Side-chain replacements in a nanobody directed against FlaF

The site on the flagellar protein FlaF, from an unclassified member of the Hyphomicrobiales, posed a problem of mixed chemistry. Its helices placed leucines and isoleucine among lysines and glutamates, beside loops bearing proline and polar groups. A binder had to cover nonpolar surface without stranding the neighboring charges. All structures and effects described here were predicted by modelling, and none was tested experimentally.

Target sequence: MSYGVSAYSKAKTTAELSPRELEATLLMKGAAKLESVKRDWDVRKGMDDALAYNRKLWTILVTSATDPTNPLPRKAKEDFGKLGVFVLQSLISLAAEPKIEQVNRLIEINATVASGLRN

Starting nanobody: EVQLQASGGGFVQPGGSLRLSCAASGYTSDTYAIGWFRQAPGKEREFVSAIVTLDEPYTYYADSVKGRFTISRDNSKNTVYLQMNSLRAEDTATYYCAPIKLLYDYSSASGYSYWGQGTQVTVSS

A model of the two together, with the target as the first chain:
Amino acid sequence: MSYGVSAYSKAKTTAELSPRELEATLLMKGAAKLESVKRDWDVRKGMDDALAYNRKLWTILVTSATDPTNPLPRKAKEDFGKLGVFVLQSLISLAAEPKIEQVNRLIEINATVASGLRN
Amino acid sequence: EVQLQASGGGFVQPGGSLRLSCAASGYTSDTYAIGWFRQAPGKEREFVSAIVTLDEPYTYYADSVKGRFTISRDNSKNTVYLQMNSLRAEDTATYYCAPIKLLYDYSSASGYSYWGQGTQVTVSS
């Protein structure tokens, strides 16, 4: 995967086609939506949107990671699958009982995975 | 699992237009991320365009088609479209649609093992 500067240059010519840039950008948007919910925790404006966005994204990621035809190493697929199940379960729990510390954890997961994909 | 059917191909003159359809049956989260690929005779299959539908559609294009092709999705019909304008002879190919594989180079055809039937686009005077 191309590093950020090279991938950015390709995005200017072949437009957001780097696979790592696509995933990282979508994950960071998921983190930003969750961060926005924290601005007024009593209201939690945008919580349903943030949860739905992250659920759809992580479902795609988990489905890709657990696809036996995905050429990633088995260990990486297993680790992503376990992380994805944790994220999806956390999103369900947040919908039933909002907890700011769990939102913080999901923000960190999205950002950490996004950073790892770009490097 | 999701079954994808590409259709809408045909013969067209250079400069003409054509709209391809990719219809998905059954609902899964995999239908949120769909891509178009094409293969000309004697060449490797190559990426054309992709759409990822989350809170809004996110679209991506190969450099060779950017500005001429537009990918879109009609969620009410669970159908993805590829509007191809300003067609050229080099766009002649069999076009395929498939779910995008994230966590892998989604633009690399080598990472895909399942290809449904394609639809032929022939651009000739």

Numbering runs sequentially along each chain, without an antibody numbering scheme. Binder residues are identified by position, whereas labels such as L26 denote FlaF residues. Each mutant was made from and compared with the current lead, initially the starting nanobody.

1. Replacing D with I at position 105 and G with S at position 111, both in CDR3, gave a large predicted loss. The aspartate had rested on P19, which the isoleucine only grazed, and the serine added no substantial contact. The binder shifted and position 106 lost L22, so the starting design remained the lead.

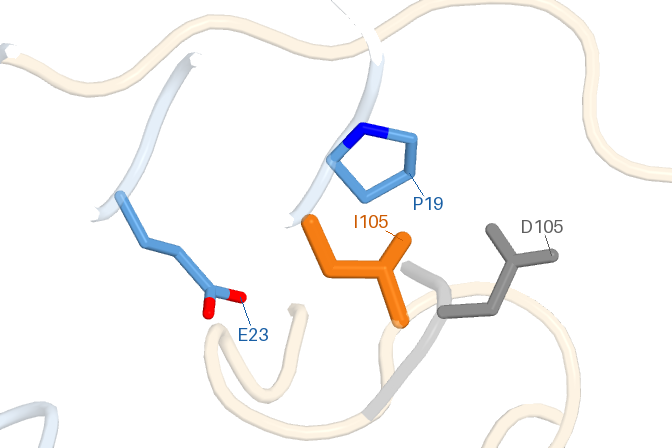
D to I at position 105 near P19 and E23, with the old side chain gray, the new one orange and target residues blue. Here and below, any dashes link polar atoms that lie close in one sampled model; the discussion ignores those that don't recur across predictions.

2. Y to T at position 32 (CDR1) with V to I at position 52 (CDR2) was predicted to be beneficial, and this mutant became the current lead. Threonine largely gave up the tyrosine's packing on K56 and I60, but isoleucine settled against L26, which valine had only brushed. The extra carbon plausibly improved the nonpolar fit. Position 60 also gained S18 and P19, and the backbone at position 100 formed a hydrogen bond to S64.

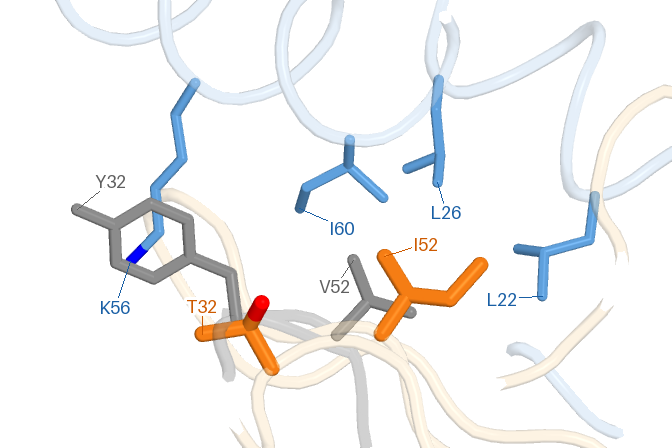
Y to T at position 32 and V to I at position 52, with target L26, K56 and I60.

3. Predicted affinity decreased with L to I at both positions 102 and 103 in CDR3. Both isoleucines still touched L61, but position 102 lost its packing on S64 and its backbone bond to N70, while position 103 exchanged L117 for L72 and lost a backbone bond to R20. Branching nearer the backbone may have suited this hydrophobic patch less well.

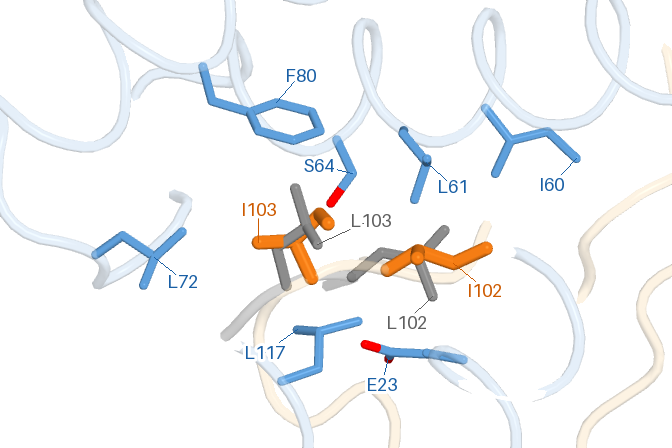
L to I at positions 102 and 103, with target E23, L61, S64, F80 and L117.

4. A large predicted loss followed L to S at position 103, Y to L at position 104 and S to G at position 107. The original residues had covered L61, F80 and L117, then P71 and L72, and P19, respectively. No reliable binding arrangement emerged, possibly because so much nonpolar contact surface had been removed.

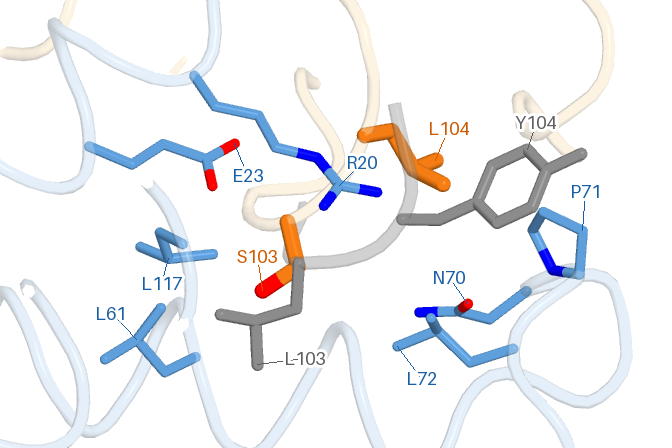
L to S at position 103 and Y to L at position 104, with target L61, P71, L72 and L117.

5. The combination of Y to F at position 58, Y to W at position 104 and Y to F at position 114 was predicted to be strongly deleterious. Without its hydroxyl, CDR2 position 58 kept L26 but could not hydrogen-bond to K29. Tryptophan lay on T69, N70 and P71, losing L72 and the backbone bond to R20, and the binder moved. Position 114 had no lasting contact in either form.

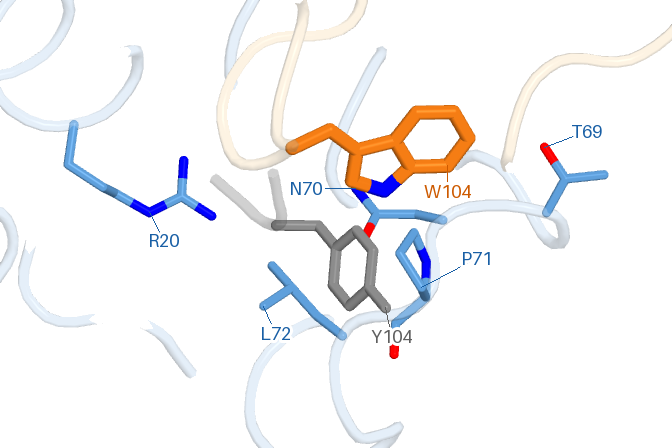
Y to W at position 104, with target R20, T69, N70, P71 and L72.

6. With Y to F at position 58 and G to L at position 111, predicted affinity fell sharply. The hydrogen bond to K29 again disappeared. Leucine reached P71, but positions 101 and 102 lost contacts with N70, suggesting that the added bulk disturbed the neighboring loop.

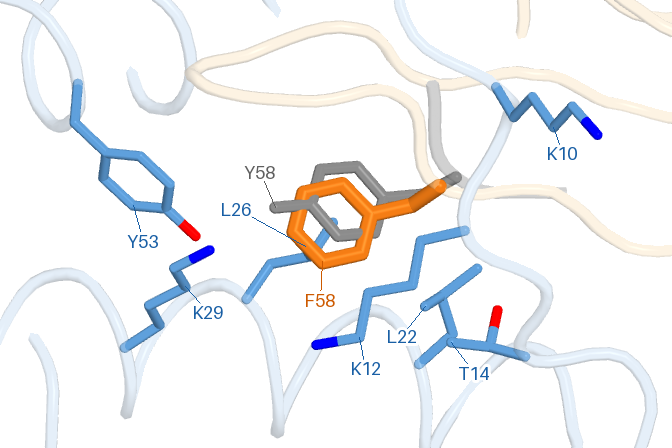
Y to F at position 58, with target T14, L26 and K29.

7. T to Y at position 32 and Y to R at position 106 produced a predicted loss. The restored tyrosine packed on K56, T59 and I60 and hydrogen-bonded to R55, while position 60 lost L17, S18 and P19. At position 106, tyrosine had covered P19 and E23 and bonded to the P19 backbone. Arginine scarcely touched P19 and formed no salt bridge with E23.

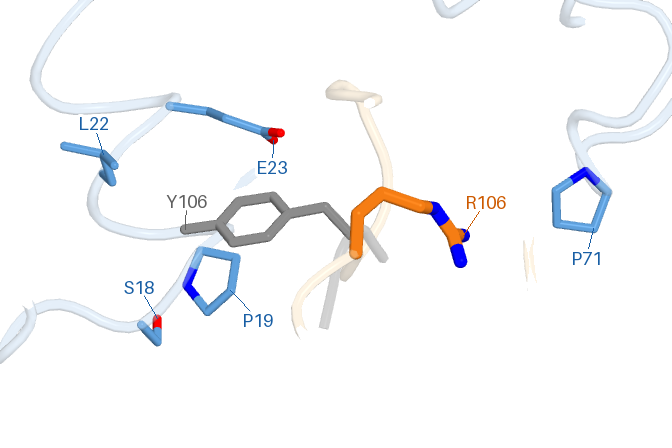
Y to R at position 106, with target P19 and E23.

8. Changing L to T at position 102, L to I at position 103 and Y to W at position 104 was predicted to be highly deleterious. Threonine kept only a slight contact with S64, and isoleucine lay on E23 and I60, away from L61, F80 and L117. Tryptophan spread across E23, S64, N70 and L72 in a shifted complex, apparently a poor substitute for the leucines' packing.

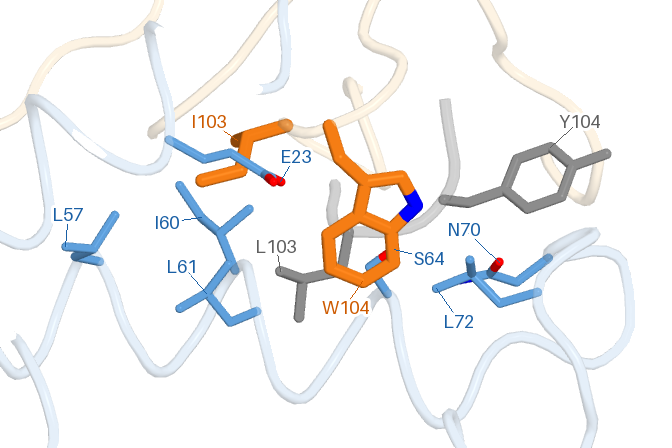
Y to W at position 104 and L to I at position 103 near target E23, I60 and L72, with the old binder laid onto the new pose.

9. Predicted affinity increased with L to I at position 54 and K to R at position 101, and both replacements were carried forward. Isoleucine retained all of leucine's partners: L26, Y53, K56 and L57. Arginine gave up lysine's hydrogen bond to T69 but packed on P71 as well as N70, perhaps helped by its broad, flat guanidinium group. Neither replacement could be credited alone.

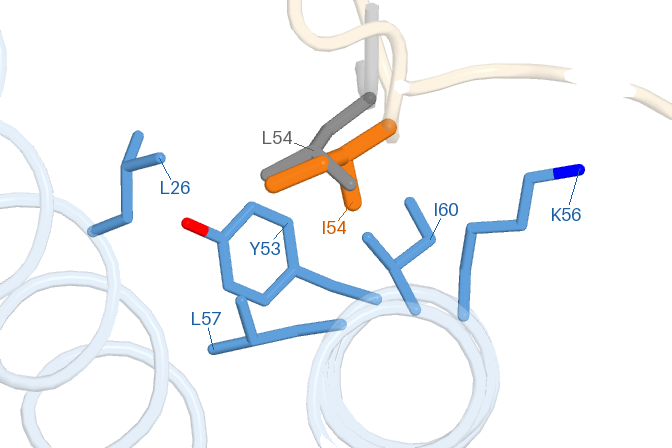
L to I at position 54, with target L26, Y53, K56 and L57.

10. The mutant carrying R to T at position 101, Y to V at position 106 and S to L at position 107 showed a predicted loss. The short threonine met S64 and D67 instead of N70 and P71, and valine lost the tyrosine's contacts with P19, L22 and E23. Leucine did pack on P19, but the binder shifted and position 58 lost its bond to K29.

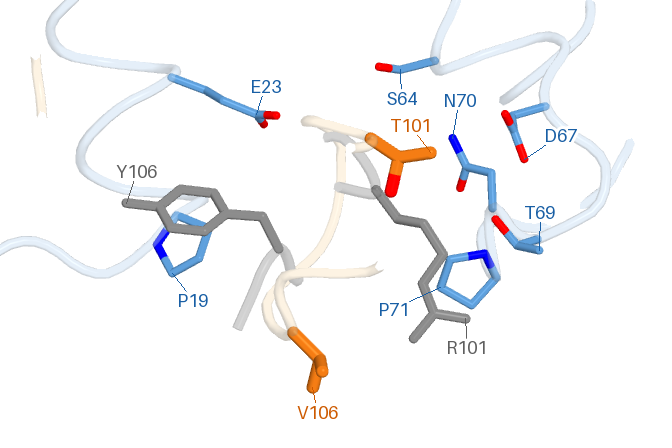
R to T at position 101 and Y to V at position 106, with target P19, E23, S64, N70 and P71.

11. D to Y at position 55 with E to Q at position 56 caused a large decrease in predicted affinity. Both CDR2 carboxylates had formed salt bridges with K29, and the aspartate also with K33. No dependable complex was obtained with the neutral pair, consistent with these lysines needing a countercharge.

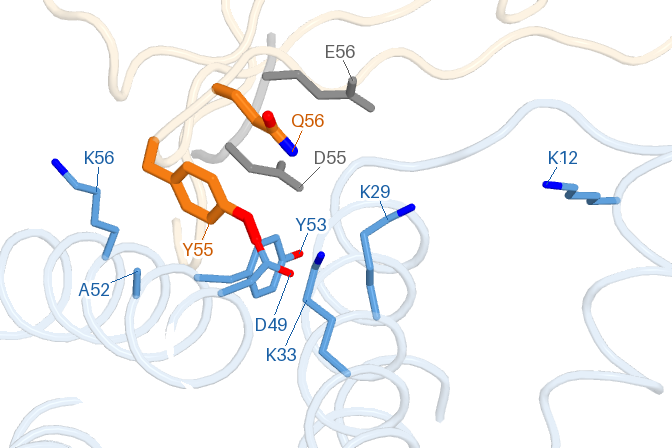
D to Y at position 55 and E to Q at position 56, with target K29, K33 and Y53.

12. For T to I at position 53, Y to H at position 58 and S to H at position 113, the prediction was a large loss. Histidine at position 58 touched L26 and K29 but lacked the tyrosine's hydrogen bond, perhaps for want of reach. The other two positions made little contact before or after. The binder moved, losing CDR3 contacts with S64 and P71.

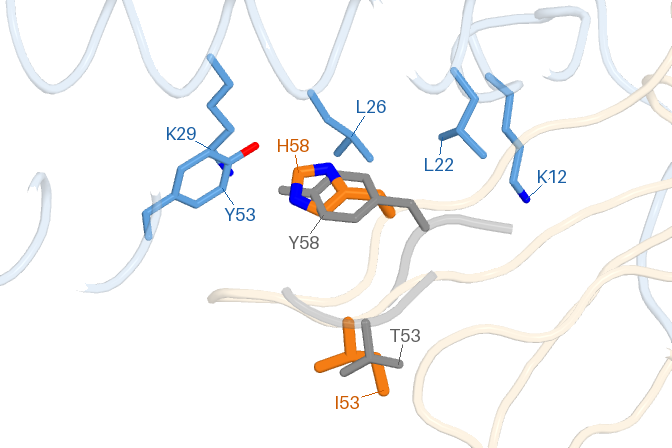
Y to H at position 58 and T to I at position 53, with target L26, K29 and Y53.

13. I to V at position 52 and Y to Q at position 58 were together predicted to be strongly deleterious. Valine still packed on L26, whereas glutamine only skimmed L26 and K29, and position 56 lost its salt bridge in the displaced complex. A polar group alone seemed unable to replace a ring that both packed and hydrogen-bonded.

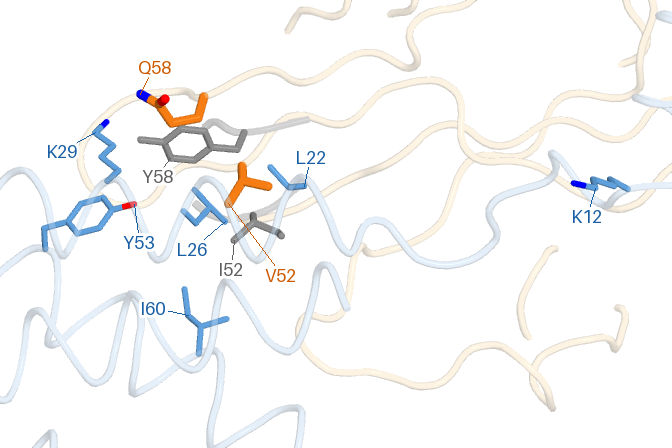
Y to Q at position 58 and I to V at position 52, with target L26 and K29.

14. Predicted affinity dropped steeply with I to R at position 54 and Y to G at position 114, and the binder could not be placed with confidence. Arginine brought a positive charge to the largely nonpolar patch that isoleucine had occupied, beside K56. The tyrosine had no persistent target contact, although its removal may have destabilized CDR3.

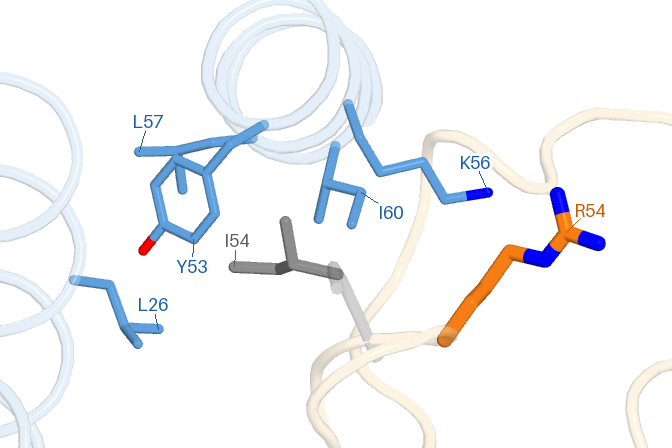
I to R at position 54 near target L26, Y53, K56 and L57, with the mutant laid onto the earlier design's pose.

15. D to A at position 30 with Y to D at position 104 gave a large predicted loss. Position 30 gave up only a marginal contact with K56. Aspartate at position 104 kept the backbone bond to R20 but left P71 and L72, which probably needed a less polar partner. The binder shifted, and a new salt bridge from position 101 to D67 did not compensate.

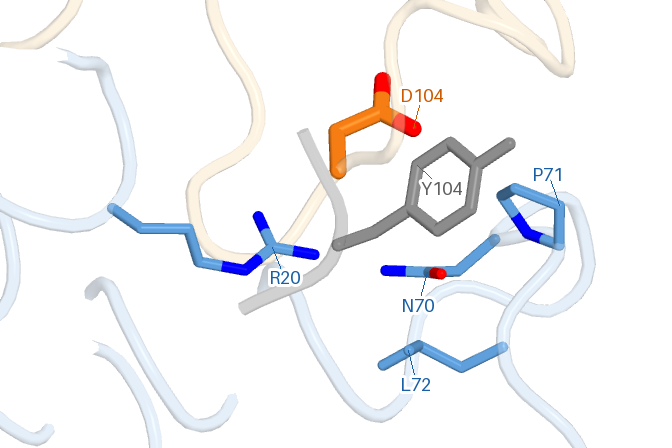
Y to D at position 104, with target R20, P71 and L72.

16. S to F at position 29, T to E at position 53 and I to A at position 100 yielded a predicted gain, making this mutant the current lead. Position 53, previously only grazing the target, formed a backbone hydrogen bond to K56, and position 31 gained T59. Alanine preserved the backbone bond to S64, while position 29 remained without lasting contact. The new side chains may therefore have acted indirectly, through loop shape.

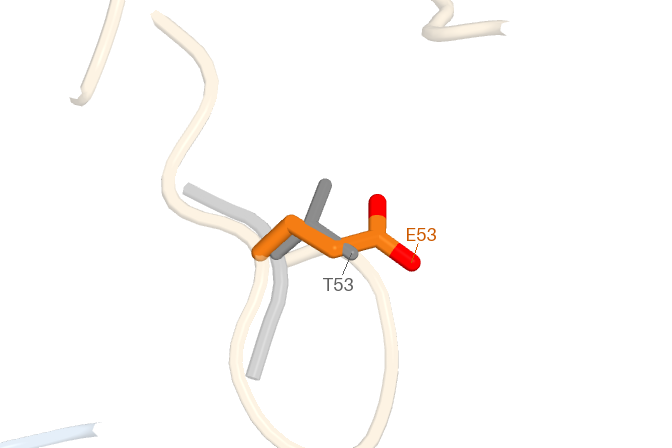
T to E at position 53, with no target residue close enough to be drawn.

17. A to P at position 109 and S to A at position 110 were predicted to be deleterious. Neither CDR3 position engaged the target steadily before or after, so direct contacts did not explain the result. Elsewhere, position 53 lost its bond to K56 while position 30 gained a salt bridge to it.

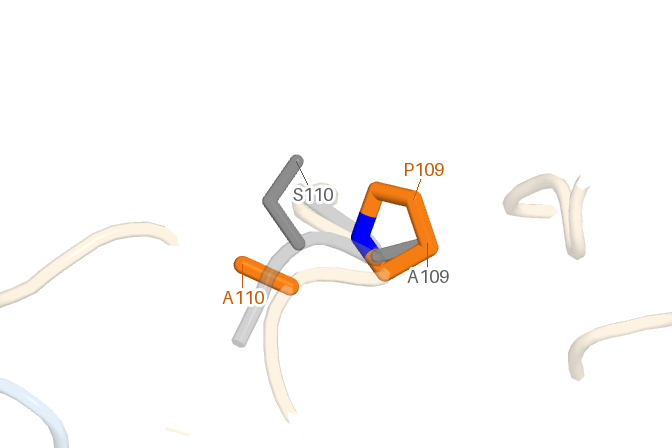
S to A at position 110 and A to P at position 109, with no target residue close enough to be drawn.

18. A large predicted loss accompanied D to V at position 30, I to V at position 52 and E to Y at position 56. Position 30 lost its faint contact with K56, and position 52 traded L26 and I60 for L22. Tyrosine only brushed K29 where glutamate had formed a salt bridge, again suggesting a preference for negative charge there.

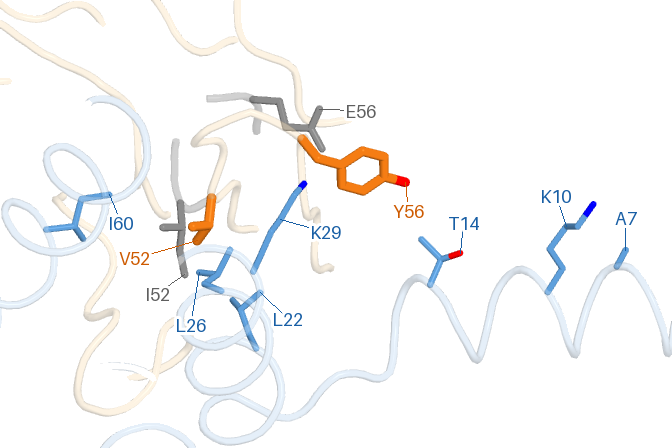
I to V at position 52 and E to Y at position 56, with target L22, L26, K29 and I60.

Mutant 16 was the best design overall, with a confidently modelled interface and a large predicted gain over the start. It accumulated the replacements of mutants 2, 9 and 16.

Final nanobody: EVQLQASGGGFVQPGGSLRLSCAASGYTFDTTAIGWFRQAPGKEREFVSAIIEIDEPYTYYADSVKGRFTISRDNSKNTVYLQMNSLRAEDTATYYCAPARLLYDYSSASGYSYWGQGTQVTVSS

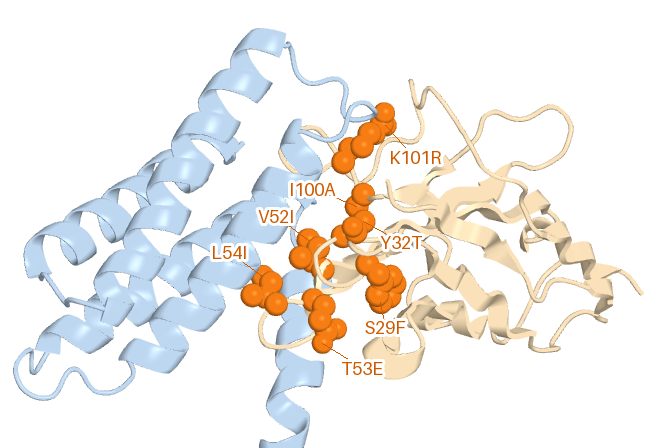
The final complex, with the target pale blue, the binder pale orange and side chains that differ from the start shown as orange spheres.

Because every mutant combined replacements, preferences at single positions remained inferences. In CDR2, the predictions favored isoleucines at positions 52 and 54 against the surface around L26, acidic residues at positions 55 and 56 facing K29 and K33, and tyrosine at position 58 to cover L26 while hydrogen-bonding to K29. In CDR3, they favored arginine at position 101 along N70 and P71, leucines at positions 102 and 103 on the patch around L61, and tyrosines at positions 104 and 106 over P71 and P19, with backbone bonds to S64 and E23 retained. They disfavored neutralizing the acidic pair, placing charge at positions 54, 104 or 106, shrinking or reshaping the two leucines, and exchanging the contact tyrosines even for other aromatic residues.